# Editing a minibinder against staphostatin A

A phenylalanine projects from a loop of staphostatin A, a staphylococcal protein, at one end of the site studied here. Beside it lie a proline and an aspartate, and farther along runs a helical surface rich in acidic residues.

Target sequence: MEKTVINIQYDNNLSEEASEFLTQLKGEWMSREDDLIVDLRVIFDTTEDTEDLFNIKSLDDSKDEITLVSTEDEQIALLIALSDPFHIQYQVTNIERLGTSRSLTLEKR

Starting binder, 77 residues: NIVYSASEYAAVDAFLRDNAATLADARRRGRESPYSPEEAKEKVALYMRYKMRKWARRNGVPLGNGPDLLRETLLAQ

Modelled complex:
Amino acid sequence: MEKTVINIQYDNNLSEEASEFLTQLKGEWMSREDDLIVDLRVIFDTTEDTEDLFNIKSLDDSKDEITLVSTEDEQIALLIALSDPFHIQYQVTNIERLGTSRSLTLEKR
Amino acid sequence: NIVYSASEYAAVDAFLRDNAATLADARRRGRESPYSPEEAKEKVALYMRYKMRKWARRNGVPLGNGPDLLRETLLAQ
């Protein structure tokens, strides 16, 4: 089973609502069908060795959705939506084509 | 001990009326989950607390400690 770690750089300017949303997203999310585990982590102190680091590009409160952009490749974006307490929709895409790639449903491990 | 105001109780009641379907769906997902009933109930309560903050912002409802009251209400059933 493939495990992908996503390190989300914490933003001190987040509202309480947005911080609570990130708390809902933290942890391991799995698809047995796609043989995949995604581990969402929130990082307060980054180092130069921190890999797979993403910045928060936007929060769409109307959709319970966050857009993350890779610090290593600004063309790589993640769209992550909280569908219910136990499921997320997870999509890896190009920033110019947000919403055009297949979204995976992952369940909280 | 936290004492909740009449307006906080009213906000929780209004939220639950407006979001009954969301709560029912979250509870169903919890029953289908591998978590114990107690763990699922806590996760549902925290999820609904987050949703209440959004709902209150969208509807201009003063929150106070309403989200905490909601969580306590859902954990008590």

The binder's first helix and following loop met that phenylalanine, target Phe86. Its second helix reached from there to target Glu16, Glu17, Glu20, Asp61 and Asp64. Each step edited the best design so far, called the parent. All structures and changes in binding came from computation, not experiment.

## Step 1: p.Ala26Val/p.Arg53Lys

This pair was expected to reduce affinity and was discarded. In helix 1, Val26 lay against target Pro85, as alanine had. In helix 2, Arg53 had formed salt bridges with target Glu16 and Glu20, but lysine kept only the latter. Its shorter reach may have mattered, although neither edit was tested alone.

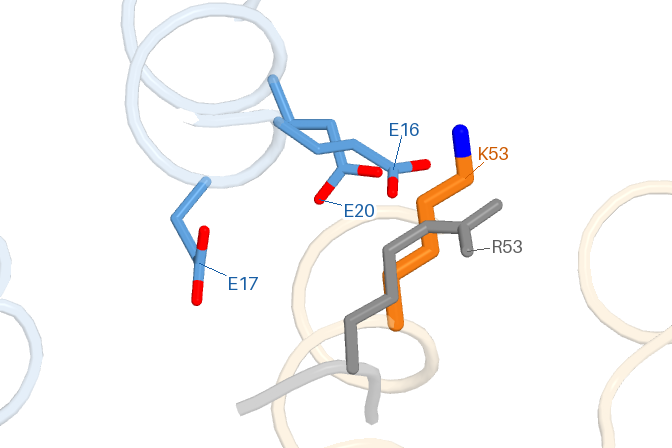
p.Arg53Lys near target Glu16, Glu17 and Glu20, with the old side chain gray, the new one orange and target residues blue. These views use one predicted model apiece and draw its polar contacts as dashes; some don't hold up in repeat predictions, and the text doesn't count them.

## Step 2: p.Tyr47Leu

This helix 2 edit was predicted to be strongly deleterious. Tyrosine had rested against target Leu82, Asp84 and Pro85, whereas the leucine variant could not be placed reliably on the target. A broad ring probably suited this patch better than a smaller, branched side chain.

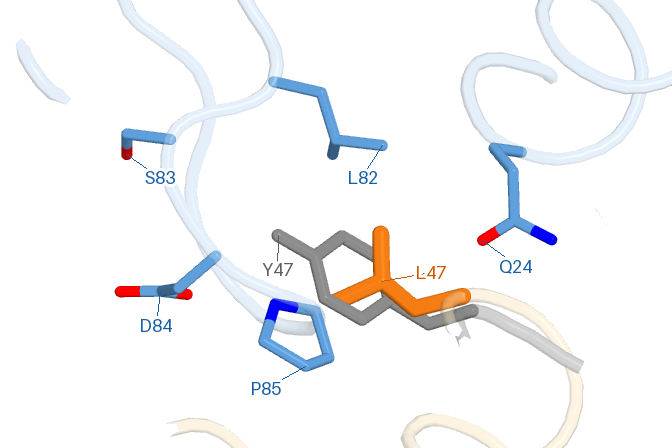
p.Tyr47Leu near target Leu82, Asp84 and Pro85.

## Step 3: p.Arg49Gln/p.Arg53Pro

A large reduction in affinity was expected from these edits. Both helix 2 arginines had paired with target Glu20, and Arg53 also with Glu16. Gln49 made no lasting contact, and Pro53 only grazed Glu20. Lost charge and proline's tendency to break helices could both have contributed.

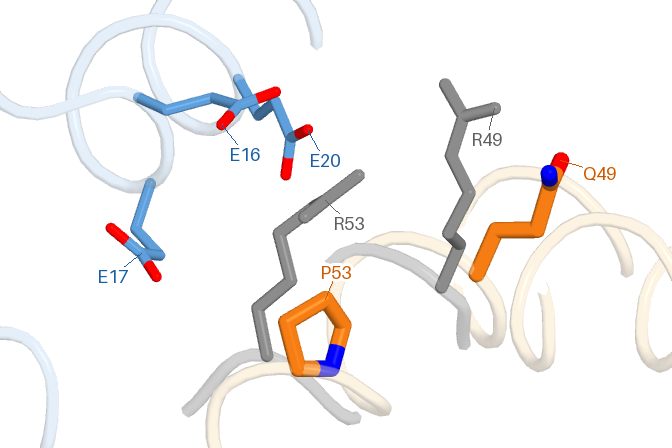
p.Arg49Gln/p.Arg53Pro near target Glu16, Glu17 and Glu20.

## Step 4: p.Arg49Lys

Although conservative, this edit was predicted to be deleterious. Lysine preserved the salt bridge to target Glu20, and binder Leu46 gained contact with target Gln24. The contacts did not explain the setback.

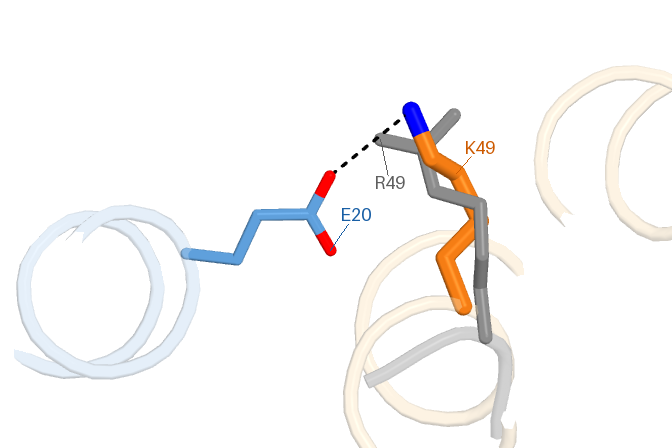
p.Arg49Lys near target Glu20.

## Step 5: p.Arg29Lys

This helix 1 edit was expected to enhance affinity and became part of the parent. Like arginine, lysine lay against target Asp84 and Phe86 and formed a salt bridge with Asp84. Nothing in the contacts accounted for the gain.

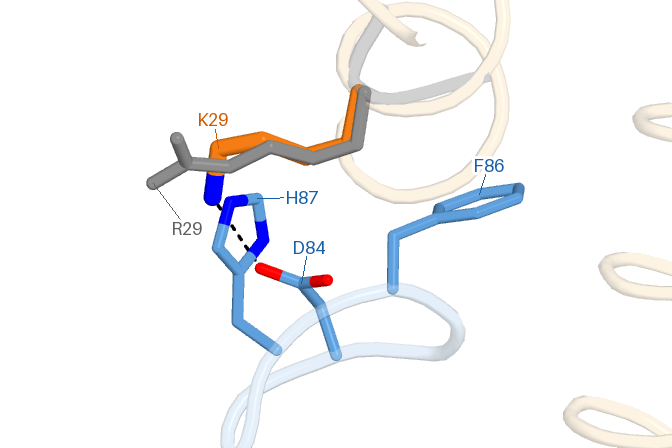
p.Arg29Lys near target Asp84 and Phe86.

## Step 6: p.Lys51Glu/p.Arg53Tyr

Together these edits were predicted to be strongly deleterious. In helix 2, Glu51 put a negative charge beside target Asp64, which lysine had attracted. Tyr53 still touched target Glu16, Glu17 and Glu20 but could form no salt bridges. The binder shifted, plausibly because its charges now matched the acidic surface poorly.

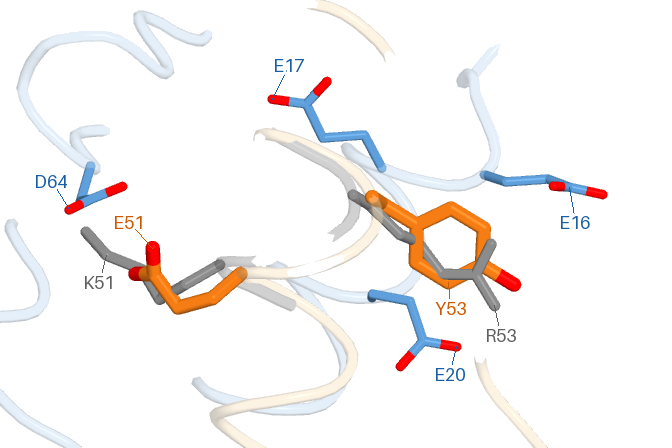
p.Lys51Glu/p.Arg53Tyr near target Glu16, Glu17, Glu20 and Asp64.

## Step 7: p.Lys51Ala

Alanine here was expected to reduce affinity. It lost lysine's salt bridge to target Asp64 and made no persistent contact of its own. Positive charge therefore seemed useful in this region.

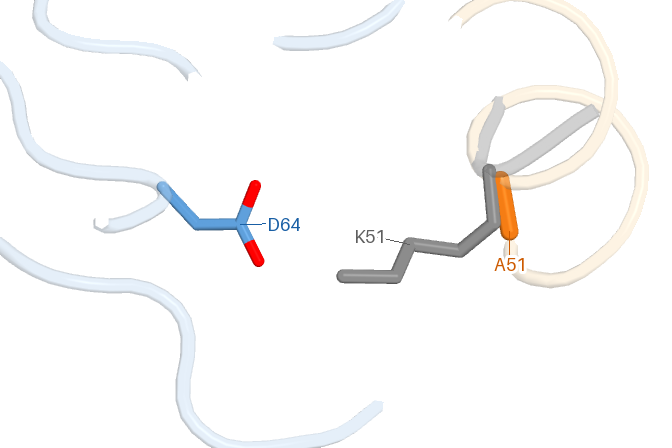
p.Lys51Ala near target Asp64.

## Step 8: p.Lys29Arg/p.Lys54Arg

The predicted effect of this pair was deleterious. Arg29 retained lysine's contacts. In helix 2, Arg54 kept the salt bridge to target Asp64 and added a hydrogen bond to the backbone of target Ser62, but binder Arg58 lost its bond to the backbone of target Asp61. Because the pair also reversed step 5, the loss could not be assigned to Arg54.

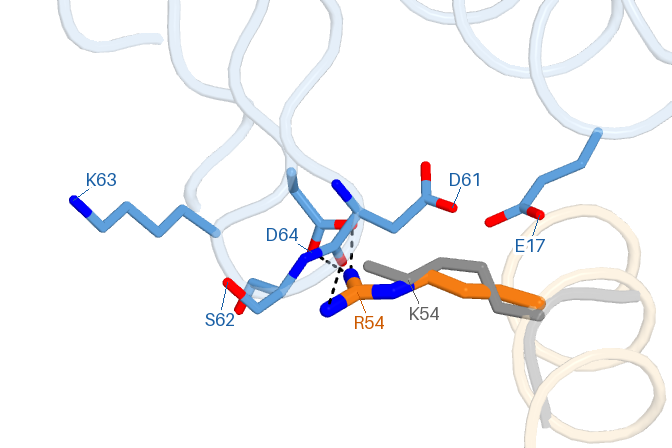
p.Lys54Arg near target Glu17, Asp61, Ser62 and Asp64.

## Step 9: p.Gly30Pro

Proline at this helix 1 position was expected to reduce affinity sharply. It pressed against target Phe86, which glycine had only brushed, but binder Lys29 lost contact with both Asp84 and Phe86. The rigid ring probably distorted the end of the helix, and a new salt bridge from binder Glu32 to target Arg32 did not compensate.

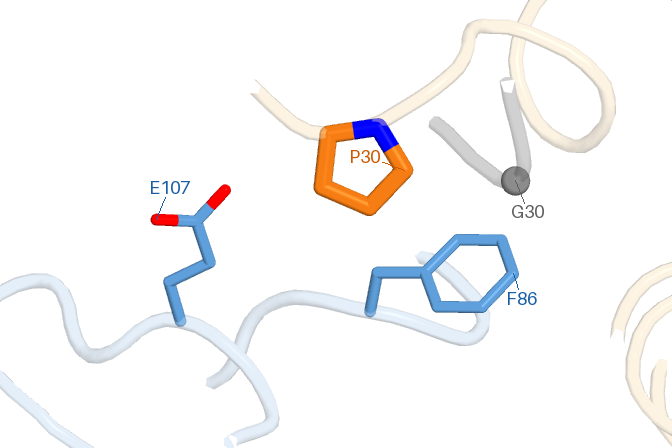
p.Gly30Pro near target Phe86 and Glu107, with the old binder superimposed on the new pose.

## Step 10: p.Lys29Ala

This truncation was predicted to be neutral, and the parent kept lysine. Alanine still touched target Phe86 but no longer reached Asp84, suggesting that the salt bridge was dispensable.

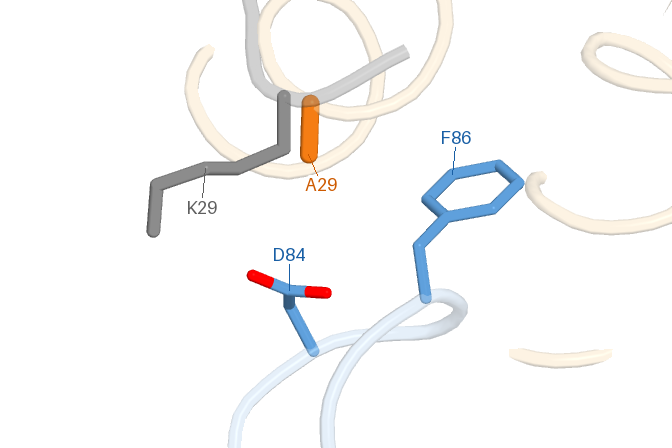
p.Lys29Ala near target Asp84 and Phe86.

## Step 11: p.Tyr35Leu

This loop edit was predicted to be beneficial and was carried forward. Tyrosine had touched target Phe86, Lys108 and Arg109, hydrogen-bonding to the backbone of the latter two. Leucine contacted only Phe86. However, binder Pro34 now met target Glu107, and binder Lys43 bonded to the backbone of target Gln24 and Pro85. The smaller side chain may have let its neighbors settle closer.

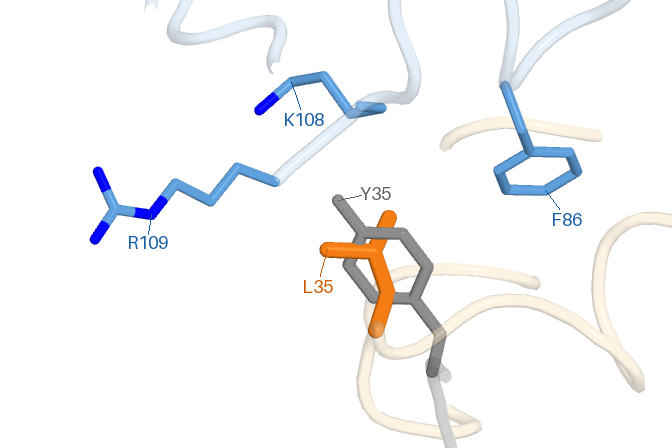
p.Tyr35Leu near target Phe86, Lys108 and Arg109.

## Step 12: p.Ser5Thr/p.Lys29Arg

These edits were predicted to be neutral and were not kept. Neither serine nor threonine at loop position 5 engaged the target steadily, and Arg29 reproduced lysine's contacts with target Asp84 and Phe86. The advantage of lysine in step 5 thus appeared to depend on context.

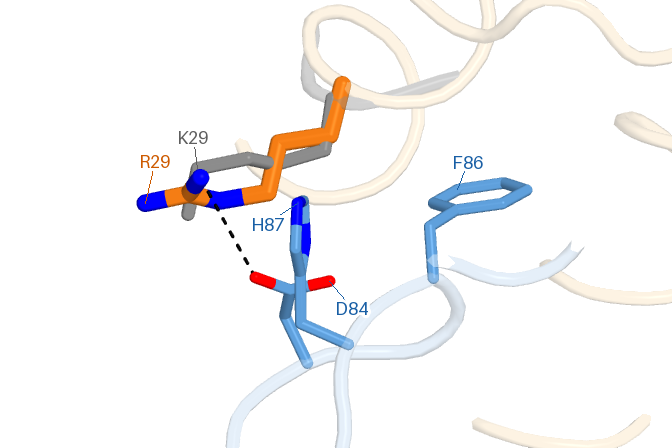
p.Lys29Arg near target Asp84 and Phe86.

## Step 13: p.Lys29Asp

Reversing this charge was expected to reduce affinity. Aspartate still touched target Phe86 but faced the like charge of Asp84. Since alanine had been tolerated, repulsion was a likelier cause than the missing salt bridge.

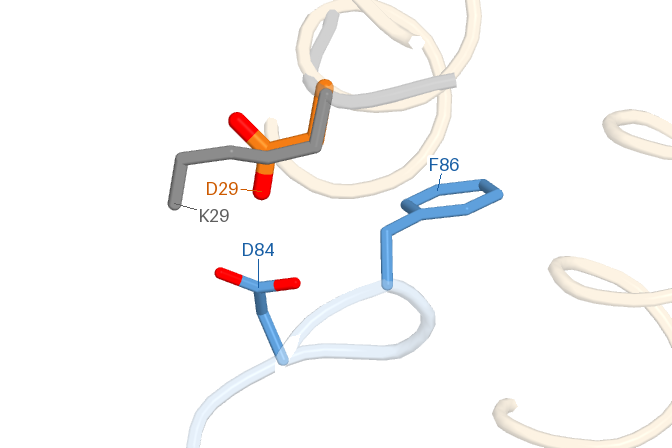
p.Lys29Asp near target Asp84 and Phe86.

## Step 14: p.Lys51Arg

This exchange was predicted to be neutral, so lysine stayed. Arginine scarcely reached target Asp64, lysine's salt-bridge partner. Read alongside step 7, this suggested that nearby positive charge mattered more than a particular pairing.

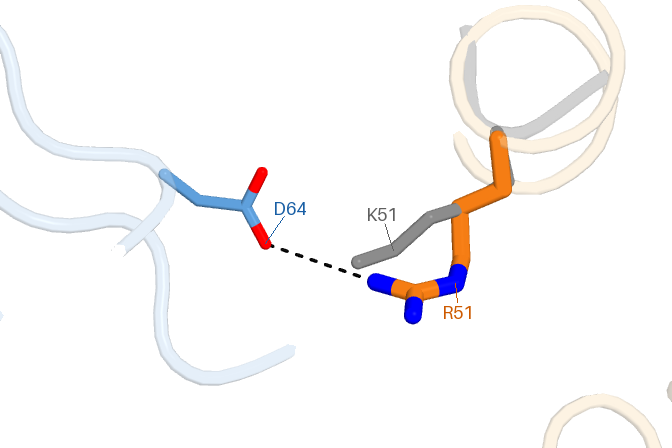
p.Lys51Arg near target Asp64.

## Step 15: p.Lys43Arg/p.Tyr50Arg

These helix 2 edits were expected to enhance affinity, and both entered the parent. Arg43 kept lysine's bonds to the backbone of target Gln24 and Pro85 and reached Trp29, though it lay near the positive Lys108. Tyr50 had hydrogen-bonded to target Asp64. Arg50 instead formed salt bridges with Asp61 and Asp64, bonded to Gln24 and still lay against Phe21, while binder Lys51 gave up its bridge to Asp64. Arginine's length and charge plausibly suited this acidic patch, but the edits were not separated.

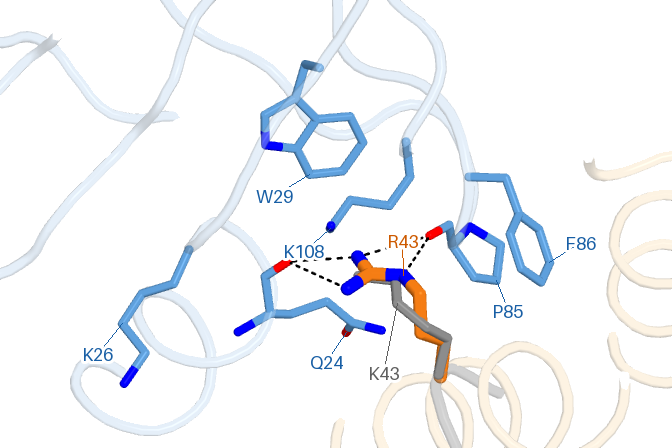
p.Lys43Arg near target Gln24, Trp29, Pro85, Phe86 and Lys108.

## Step 16: p.Arg43Ser

Serine was predicted to be neutral here and was not adopted. It retained contact with target Phe86 and a main-chain hydrogen bond to Gln24, but lost Trp29, Pro85 and Lys108. The long side chain seemed unnecessary, which pointed indirectly to binder Arg50 as the main source of the preceding gain.

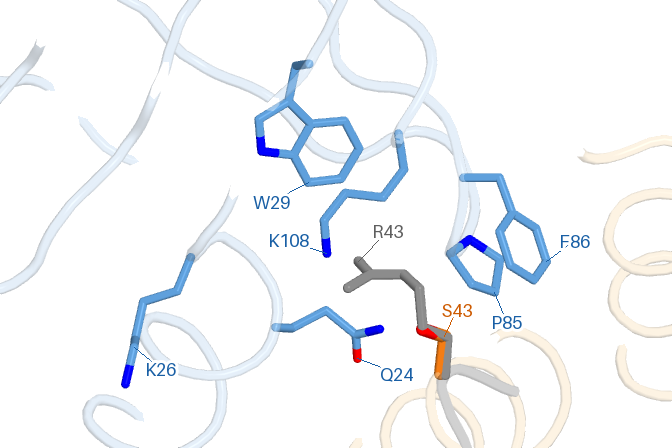
p.Arg43Ser near target Gln24, Trp29, Pro85, Phe86 and Lys108.

## Step 17: p.Lys29Val/p.Pro34Lys

This pair was expected to leave affinity about the same, and the parent stood. Val29 touched target Phe86 but not Asp84, as alanine had. In the loop, Lys34 lost proline's contact with target Glu107 and approached the like charge of target Arg32, with no evident net cost.

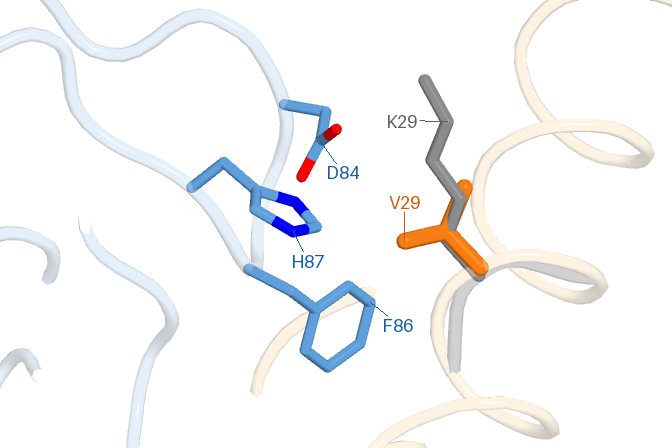
p.Lys29Val near target Asp84 and Phe86.

## Step 18: p.Tyr47Arg

Arginine at this position was predicted to be deleterious. Like tyrosine, it lay against target Leu82, Asp84 and Pro85, though it lost Gln24. It added a salt bridge to Asp64 and bonds to the backbone of Leu82 and Ser83. These polar contacts apparently could not replace the fit of the tyrosine ring.

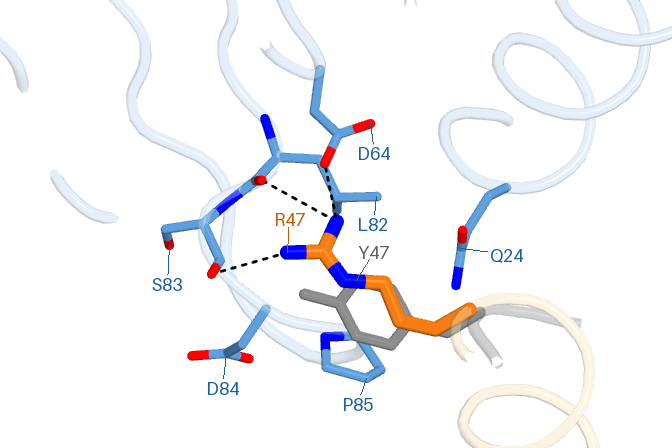
p.Tyr47Arg near target Asp64, Leu82, Ser83, Asp84 and Pro85.

## Step 19: p.Tyr47His/p.Arg50Asn

These edits were expected to reduce affinity greatly and were rejected. Of tyrosine's target partners, His47 kept only Pro85. Asn50 lost the salt bridges to target Asp61 and Asp64 and only skimmed Glu20, Phe21 and Gln24. Both replacements were probably too short, though their separate costs were unknown.

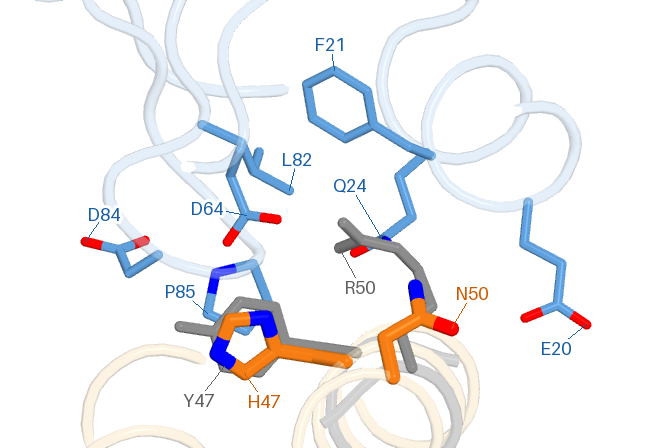
p.Tyr47His/p.Arg50Asn near target Glu20, Phe21, Gln24, Asp64, Leu82, Asp84 and Pro85.

## The resulting design

The best design carried p.Arg29Lys/p.Tyr35Leu/p.Lys43Arg/p.Tyr50Arg. Its interface was modelled with confidence, and its predicted binding was far better than that of the starting binder.

Final sequence: NIVYSASEYAAVDAFLRDNAATLADARRKGRESPLSPEEAKERVALYMRRKMRKWARRNGVPLGNGPDLLRETLLAQ

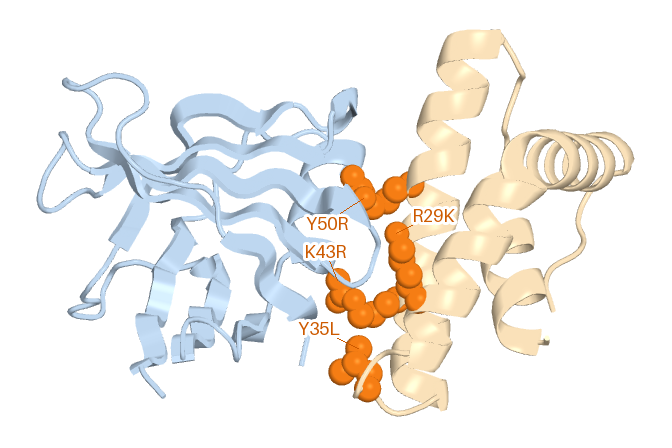
The final complex, with the target pale blue, the binder pale orange and side chains that differ from the start as orange spheres.

## What the predictions favored

The predictions favored a second helix that combined aromatic packing with long, positive side chains. Binder Tyr47 covered target Leu82, Asp84 and Pro85, and no replacement tried matched it. Binder Arg49 and Arg53 faced the glutamates around target Glu20, while Arg50 and Lys54 engaged target Asp61 and Asp64. Position 51 accepted lysine or arginine.

Around target Phe86, leucine was preferred to tyrosine at binder position 35. Positions 29 and 43 tolerated small, uncharged residues despite losing contacts, and extra contacts elsewhere did not guarantee better predicted binding.

The predictions argued against acidic side chains facing target Asp84 or Asp64, proline in the binder's contact helices, shortening or neutralizing the arginines along the acidic surface, and giving up the tyrosine at position 47.